A phenylalanine flanked by valine and alanines lies near the middle of this site, on a helical and largely hydrophobic face of the target, a DUF423-domain-containing protein from leotiomyceta. All structures and binding effects described here are computed, and none is measured.

Target sequence: MATDETSPLLPNVESEEPARNQNTMSGTLFWRTGAVFGAAAVGLGAFGAHGLKKRISDPNKLANWSTAAQYQLIHSVALLVASNNPVAGTLFTAGMTMFSGSLYALTLDTERFRFLGPVTPLGGLCLMAGWLALAFGKRGAGLRWPRT

Starting design, a minibinder of 65 residues: SEEEKALLRFQISVLKINKSMLEEALKKLEEDGDPDDADDIIVLKIIIKAFDKQIAQTEKELANA

Predicted complex (target, then binder):
């Protein structure tokens, strides 16, 4: 069994931390955006399940809308987690706008918004890149509540 | 700083794009006039107001950056 004789040396090595909390204007910005996008995702999901069903009979379009709302909600939470990682935060924000936004538009009026078709997979790539930026980006700061 | 300004401009742009999609959804519901859509209309209007508030706050921060 290991003994306590090495314990005093270990505590002295790990005394450094709190720099993660300073000058995070981007953290406040991404926190607010994540919260607003999350609320929008809940509302849009409810609209898809209720109001949109009455207007659209194509089950593929309804499924695309549901996927868009689900991805937006999930990545809104990811944006809250990523609030102190501006690379990930930017990629999640852009990715949600491109992926979910294009699907919403294409579902509401396919002919008018047909040009957004290629934007959807690019948005998906942005979301994936956001997760990779979290995996390999700056660590250390936990979740922070933004100040007003 | 120029990086802060770029980030704020990016955020304003994406907020406006998302607001425009929400407004398109609202327009579709209001054109039909179906009374069963009343709750969805209220929800969309609340969300649009939240985007307006976020846009206004972010524009204020850009002006002060």
């Amino acid at each position: 069994m290991a003994t306590d004789e090495t314990s005093p040396l270990l505590p002295n090595v790990e005394s450094e931390e709190p720099a993660r909390n300073q000058n995070t204007m981007s953290g406040t910005l991404f926190w607010r955006t994540g919260a607003v996008f999350g609320a929008a995702a809940v509302g849009l999901g409810a609209f898809g399940a209720h109001g949109l069903k009455k207007r659209i009979s194509d089950p593929n379009k309804l499924a695309n809308w549901s996927t868009a709302a689900q991805y937006q909600l999930i990545h809104s939470v990811a944006l809250l987690v990523a609030s102190n990682n501006p690379v990930a935060g930017t990629l999640f924000t852009a990715g949600m706008t491109m992926f979910s936004g294009s699907l919403y538009a294409l579902t509401l009026d396919t002919e008018r918004f047909r040009f957004l078709g290629p934007v959807t997979p690019l948005g998906g790539l942005c979301l994936m890149a956001g997760w990779l930026a979290l995996a390999f980006g700056k660590r250390g700061a936990g979740l922070r509540w933004p100040r007003t | 700083s120029e990086e802060e300004k770029a980030l704020l401009r990016f955020q304003i742009s994406v907020l406006k794009i998302n607001k425009s999609m929400l407004e398109e959804a609202l327009k579709k519901l209001e054109e039909d006039g179906d009374p069963d859509d009343a709750d969805d209309i209220i929800v969309l209007k609340i969300i649009i107001k939240a985007f307006d508030k976020q846009i206004a706050q972010t524009e204020k921060e850009l002006a002060n950056a």

That phenylalanine is target F37, and the binder lays two helices over the surface around it. Helix 1 runs from target M25, L29 and F30 past T93 and T97 to F47 and L108. A loop passes target K54, and helix 2 returns along target G43, A40 and V36 to R32. Each round makes one mutation in the binder and compares the result with the incumbent, the best design so far.

Round 1 is D to N at position 40, early in helix 2. Our model suggests that this hinders recognition of the target. Both side chains rest against target F47, but only the aspartate forms a hydrogen bond to the backbone of target G51. A carboxylate is a stronger acceptor than an amide, which may be why such a small change matters. D40 stays.

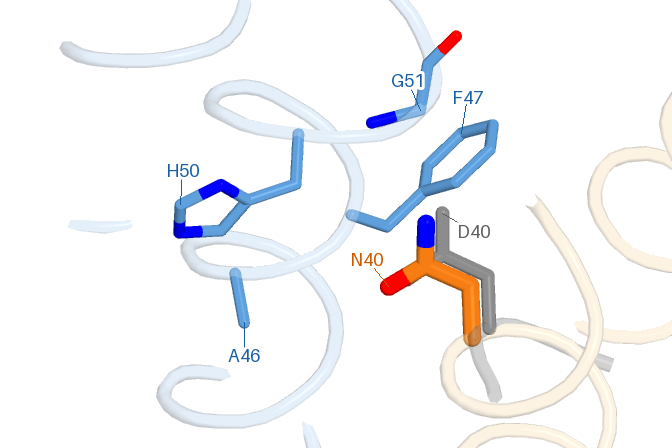
D to N at position 40, with the old side chain in gray, the new one in orange, and target A46, F47, H50 and G51 in blue. Each close-up shows one of several predicted models, with close polar atoms joined by dashes; the discussion ignores those that don't recur across predictions.

In round 2, here is what I to H at position 17 does to this binder: it sharply lowers predicted affinity. The isoleucine, in helix 1, sits against target T97. Histidine only grazes that residue, and binder N18 loses its packing there too. A flat, polar ring seems a poor substitute for a branched hydrocarbon, and I17 is kept.

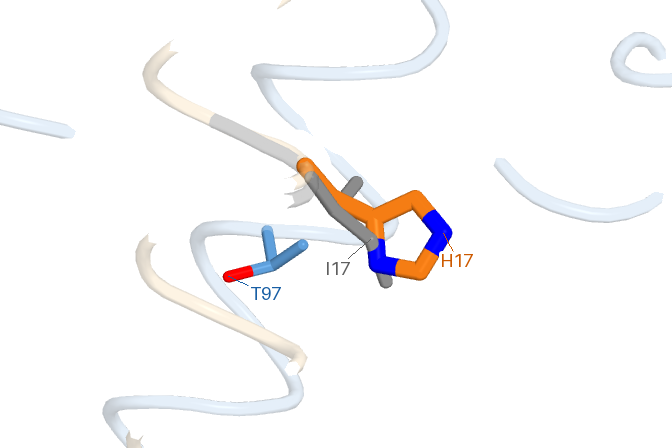
I to H at position 17, beside target T97.

Swapped into the incumbent in round 3, F to W at position 51 severely impairs modelled binding. From helix 2, either ring meets target V36, F37 and A40. The losses appear on helix 1: binder F10 leaves target T93, binder I17 leaves target T97, and binder Q11 gives up its hydrogen bond to target T33. The larger indole may lever the neighboring helix out of place. The mutation is dropped.

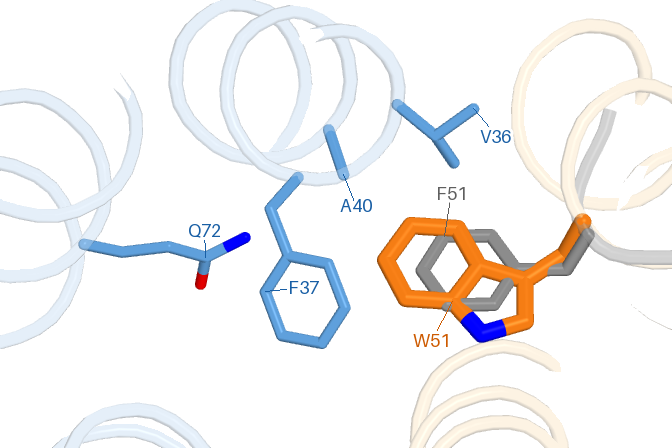
F to W at position 51, among target V36, F37, A40 and Q72.

Round 4, D to N at position 37, is predicted to leave the binder holding the target about as tightly. This residue at the start of helix 2 loses its salt bridge to target K54, but binder D36 takes up the pairing, which plausibly covers the loss. The incumbent stands.

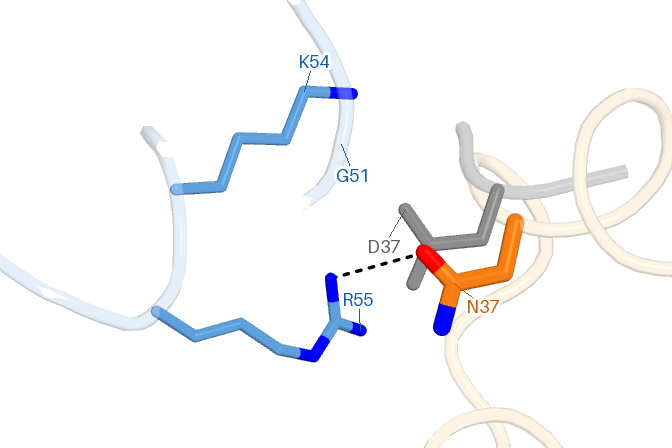
D to N at position 37, near target G51, K54 and R55.

Round 5 is L to A at position 7, and our model suggests that it greatly hinders recognition. The leucine, early in helix 1, covers target S26, L29 and F30, whereas alanine makes no lasting contact. Farther away, binder N18 loses packing against target T97, and binder V43 and I47 come off target G43. Emptying this spot may unsettle the whole pose, so L7 remains.

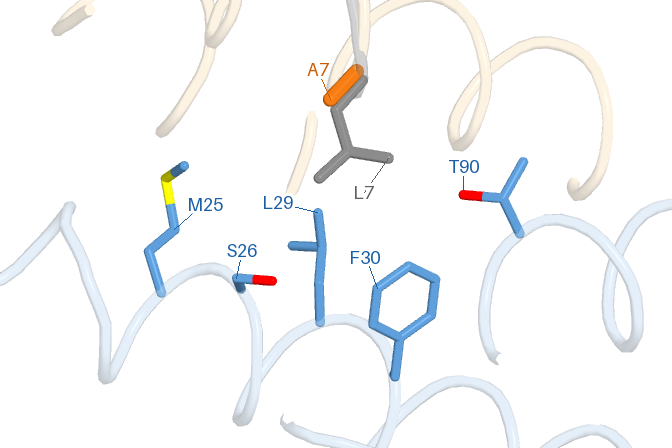
L to A at position 7, with target M25, S26, L29 and F30.

Round 6 tries N to D at position 18, midway along helix 1, and computed affinity is about unchanged. Aspartate keeps the contacts with target F37 and T97, including the hydrogen bond to T97, while nearby packing shifts a little. The similar shape appears to be enough despite the added charge. The incumbent keeps N18.

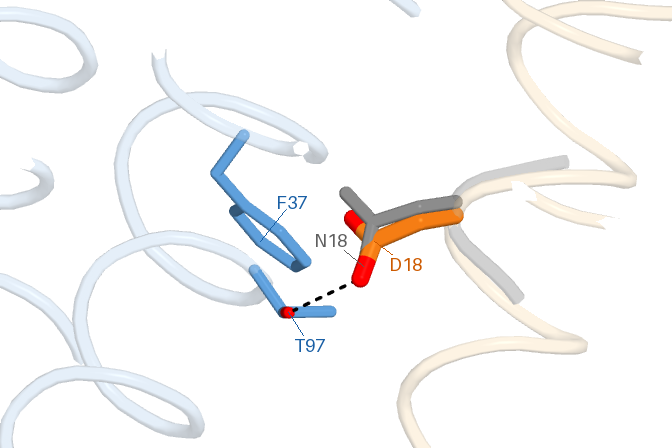
N to D at position 18, beside target F37 and T97.

Placed in the incumbent in round 7, N to W at position 18 does not appreciably alter predicted binding. Tryptophan retains the asparagine's contacts and also reaches target Q72, G101 and Y104, but binder I17 loses target T97. The gain and loss may cancel, and the mutation is not adopted.

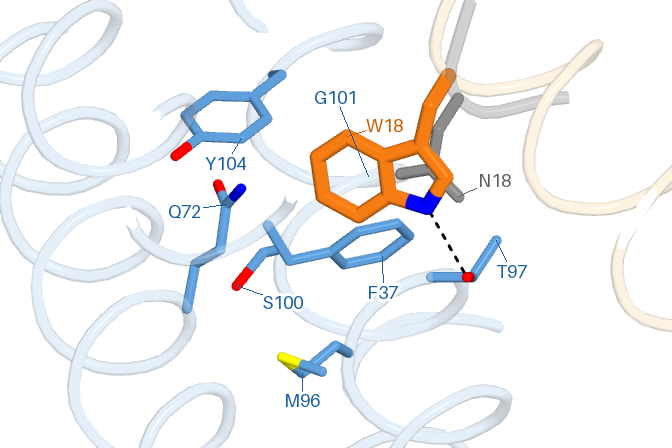
N to W at position 18, among target F37, Q72, T97, G101 and Y104.

Round 8, N to Y at position 18, is expected to leave the binder holding the target less tightly. Tyrosine lies against target F37, Q72, M96 and T97, exchanging the hydrogen bond to T97 for bonds to Q72 and the M96 backbone. Binder I17 again loses target T97. Since the larger tryptophan causes that same loss without penalty, neither size nor contacts clearly explain the result. N18 stays.

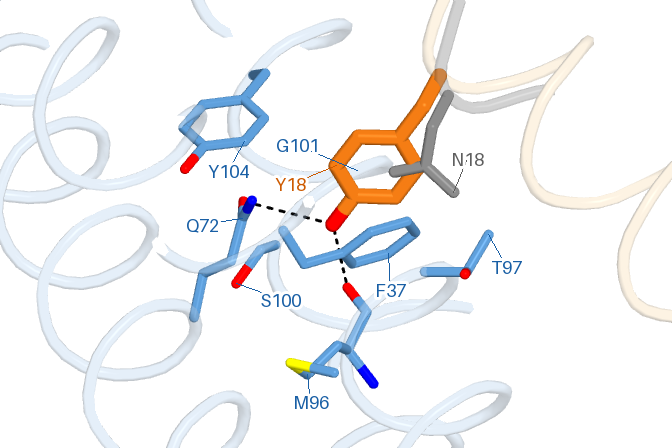
N to Y at position 18, among target F37, Q72, M96 and T97.

For round 9, our model suggests that T to Y at position 58 has little effect on recognition. The threonine, late in helix 2, only brushes target L29 and R32. Tyrosine settles against both and forms hydrogen bonds to target T33 and the L29 backbone. However, binder L7 and Q11 lose target L29, so the ring may simply take over surface that was already covered. T58 is retained.

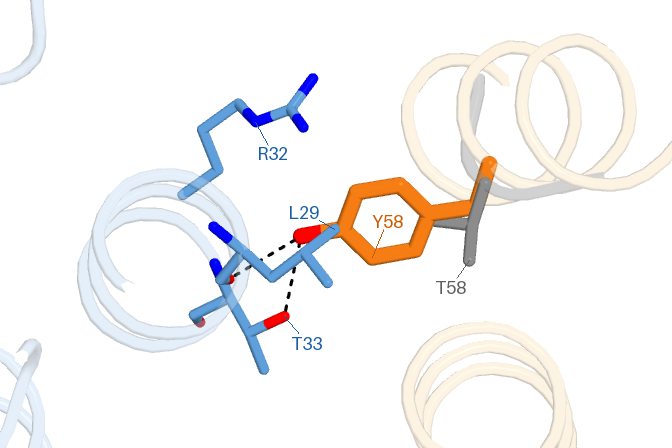
T to Y at position 58, near target L29, R32 and T33.

In round 10, here is what K to I at position 28 does: it raises predicted affinity. The lysine, late in helix 1, touches target L108 and pairs with target D109. Isoleucine keeps the L108 contact and adds target F47 and R55, while binder E31 pairs with R55 and binder L22 reaches target A40. The D109 salt bridge goes, as do the links from binder E24 to target R112 and from binder D40 to target G51. Better nonpolar cover of F47, helped by the new ion pair, likely outweighs those losses. The I28 variant becomes the incumbent.

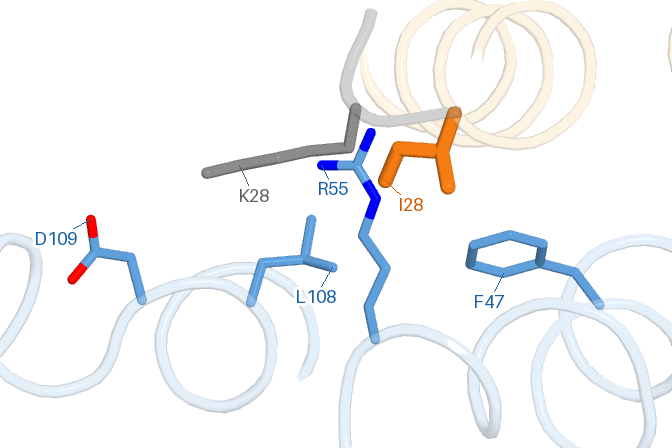
K to I at position 28, with target F47, R55, L108 and D109.

Swapped into this incumbent in round 11, V to A at position 14 boosts modelled binding. The valine, in helix 1, presses on target T93, whereas alanine only skims target F37, T93 and T97. Binder N18 moves its hydrogen bond from target T97 to Q72, and binder E24 gains contact with target L108. The smaller side chain may let the helix seat more comfortably. A14 is carried forward with I28.

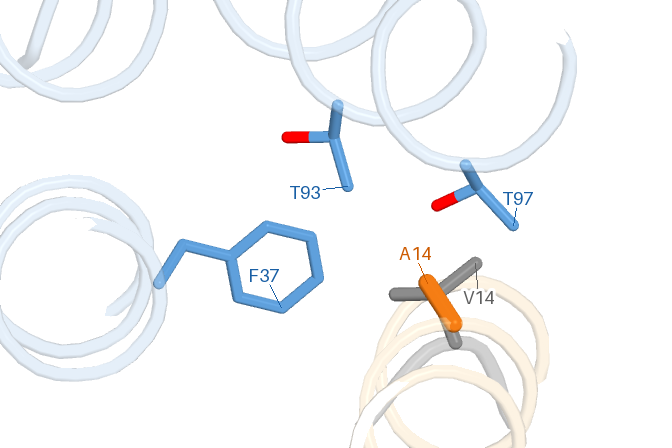
V to A at position 14, facing target F37, T93 and T97.

Round 12, I to Y at position 47, is predicted to loosen the binder's hold. In the incumbent, this helix 2 isoleucine lies over target A39 and A40. Tyrosine keeps A39 but trades A40 for G43. Such small residues make a shallow surface, which probably suits a compact aliphatic group better than a long ring with a polar tip. I47 stays.

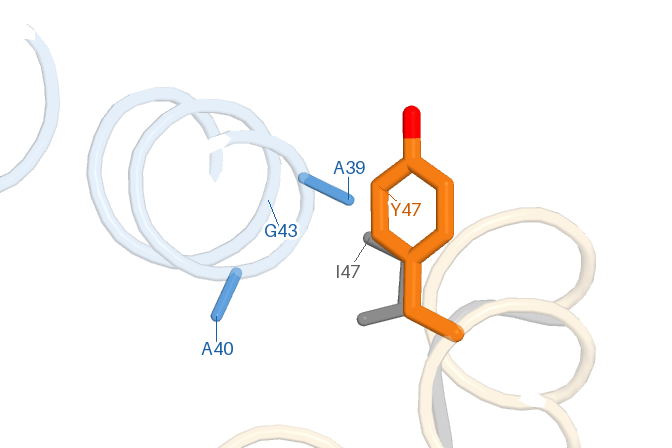
I to Y at position 47, over target A39, A40 and G43.

Round 13 is F to Y at position 51, which our model suggests strongly hinders recognition. The ring still meets target V36, F37 and A40, but binder E4 loses target M25, binder D40 loses a hydrogen bond to target H50, and binder N18 switches back from target Q72 to T97. The added hydroxyl may be hard to accommodate on this nonpolar patch. Together with the tryptophan result, this points to a close fit around F51, which is kept.

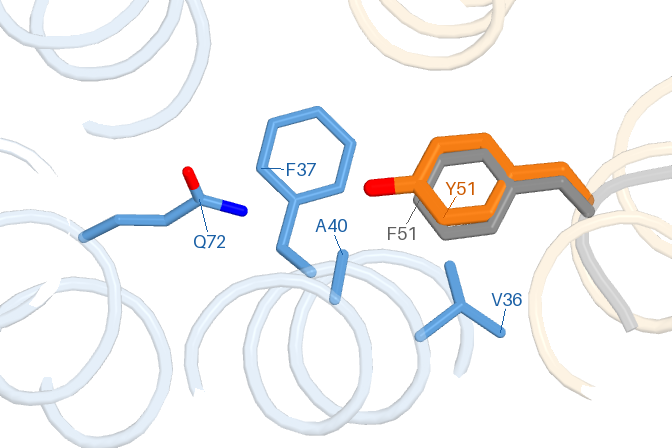
F to Y at position 51, among target V36, F37, A40 and Q72.

Round 14 makes L to V at position 7, and computed affinity stays roughly level. The leucine now touches target M25, L29 and F30, and valine holds only F30. Given the earlier alanine result, reaching F30 may be what counts, although the two mutations are made on different incumbents. L7 remains.

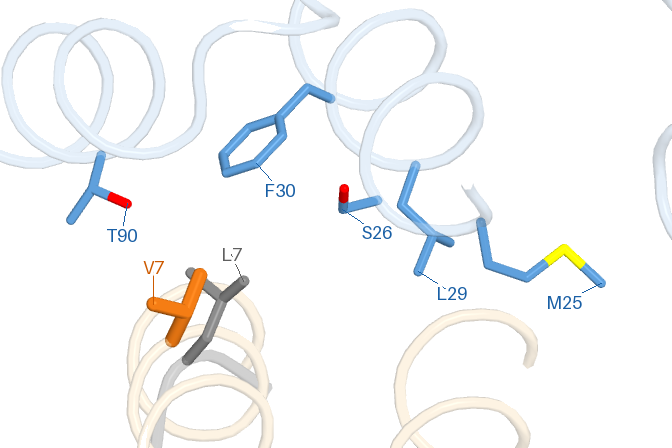
L to V at position 7, with target M25, S26, L29 and F30.

Introduced in round 15, L to R at position 15 hardly alters predicted binding. This helix 1 leucine leans on target F37, while arginine instead forms hydrogen bonds to target T33 and the backbone of target L29, which binder T58 no longer touches. It looks like an even exchange of nonpolar for polar contacts, and the incumbent is unchanged.

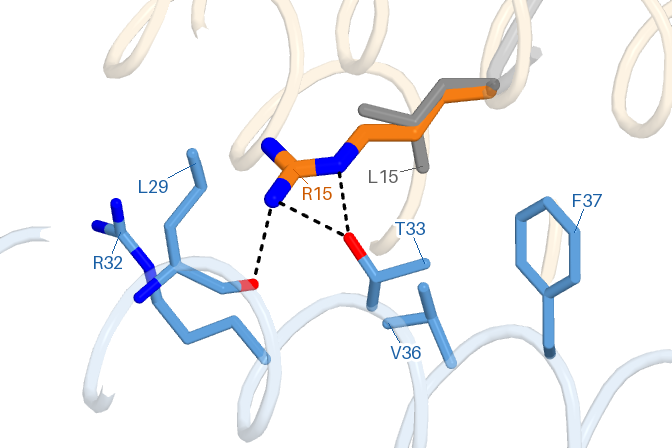
L to R at position 15, near target L29, T33 and F37.

Round 16, A to I at position 25, is expected to leave the binder attached less tightly. Isoleucine keeps the alanine's contact with target F47 and adds target W65. Along the same helix, though, binder L22 loses target A40, binder E24 loses target L108, and binder N18 shifts its hydrogen bond from target Q72 to T97. This reverses some changes from rounds 10 and 11, suggesting that the bulk displaces helix 1. A25 stays.

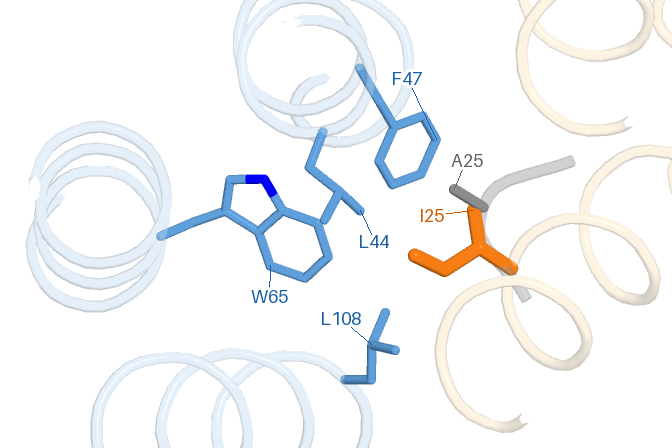
A to I at position 25, with target L44, F47, W65 and L108.

In round 17, our model suggests that N to Q at position 18 leaves recognition much the same. The longer amide keeps target F37 and the hydrogen bond to target Q72, and adds target A40. Binder M21 also gains target W65, A105 and L108. The extra contacts bring no clear benefit, and N18 is retained.

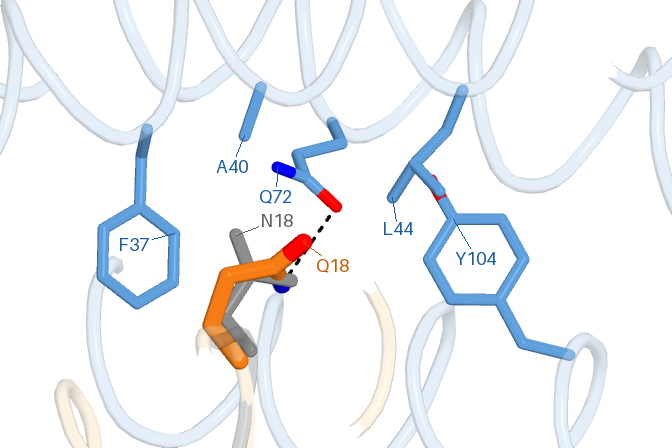
N to Q at position 18, among target F37, A40, L44, Q72 and Y104.

In round 18, here is what Q to E at position 54 does to this binder: it raises computed affinity. The glutamine, in helix 2, already lies along target R32. Glutamate keeps that contact, adds a salt bridge to the arginine and touches target V36. Elsewhere, binder Q11 gains target T93 and binder T58 loses target L29. A complementary charge on a side chain of nearly the same shape is the likely source of the gain. E54 is adopted.

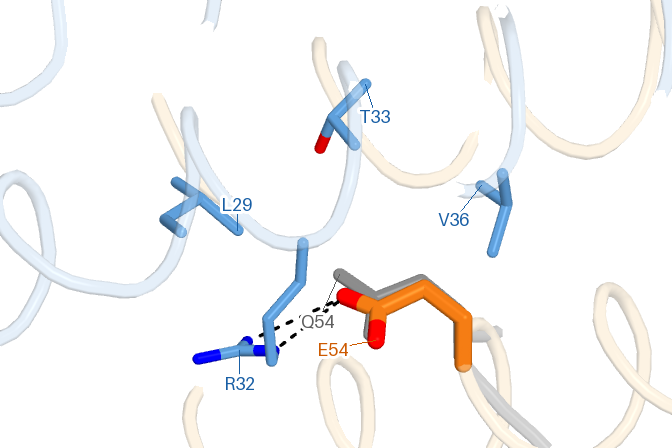
Q to E at position 54, near target L29, R32, T33 and V36.

The best design overall therefore carries K to I at position 28, V to A at position 14 and Q to E at position 54. It is predicted to bind far better than the start, and its interface is modelled with confidence.

Final sequence: SEEEKALLRFQISALKINKSMLEEALKILEEDGDPDDADDIIVLKIIIKAFDKEIAQTEKELANA

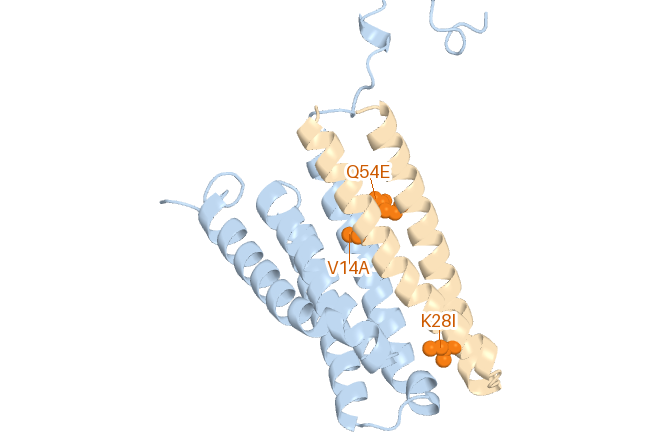
The whole final complex, with the target in pale blue, the binder in pale orange and the side chains that differ from the start as orange spheres.

Against this target, the predictions favor a closely fitted nonpolar center. On the binder, that means phenylalanine at 51 over target V36, F37 and A40, isoleucine at 17 against target T97, and an aliphatic residue at 7 long enough to reach target F30. Isoleucine suits both position 47, over the target's alanines, and position 28, beside target F47. Alanine is preferred at 14 and 25, where helix 1 seems to need room. Position 18 accepts asparagine, aspartate, glutamine or tryptophan, and positions 15 and 58 each tolerate the one alternative tried.

Around that center, the predictions favor acidic binder residues: glutamate at 54 for target R32, aspartate at 40 near target H50 and G51, and carboxylates around the loop facing target K54 and R55. They disfavor larger rings at 51, tyrosine at 18 or 47, histidine at 17, alanine at 7, asparagine at 40 and branched side chains at 14 or 25. Added contacts alone are a poor guide to predicted affinity here, because a side chain that reaches more of the target often costs its neighbors their own contacts.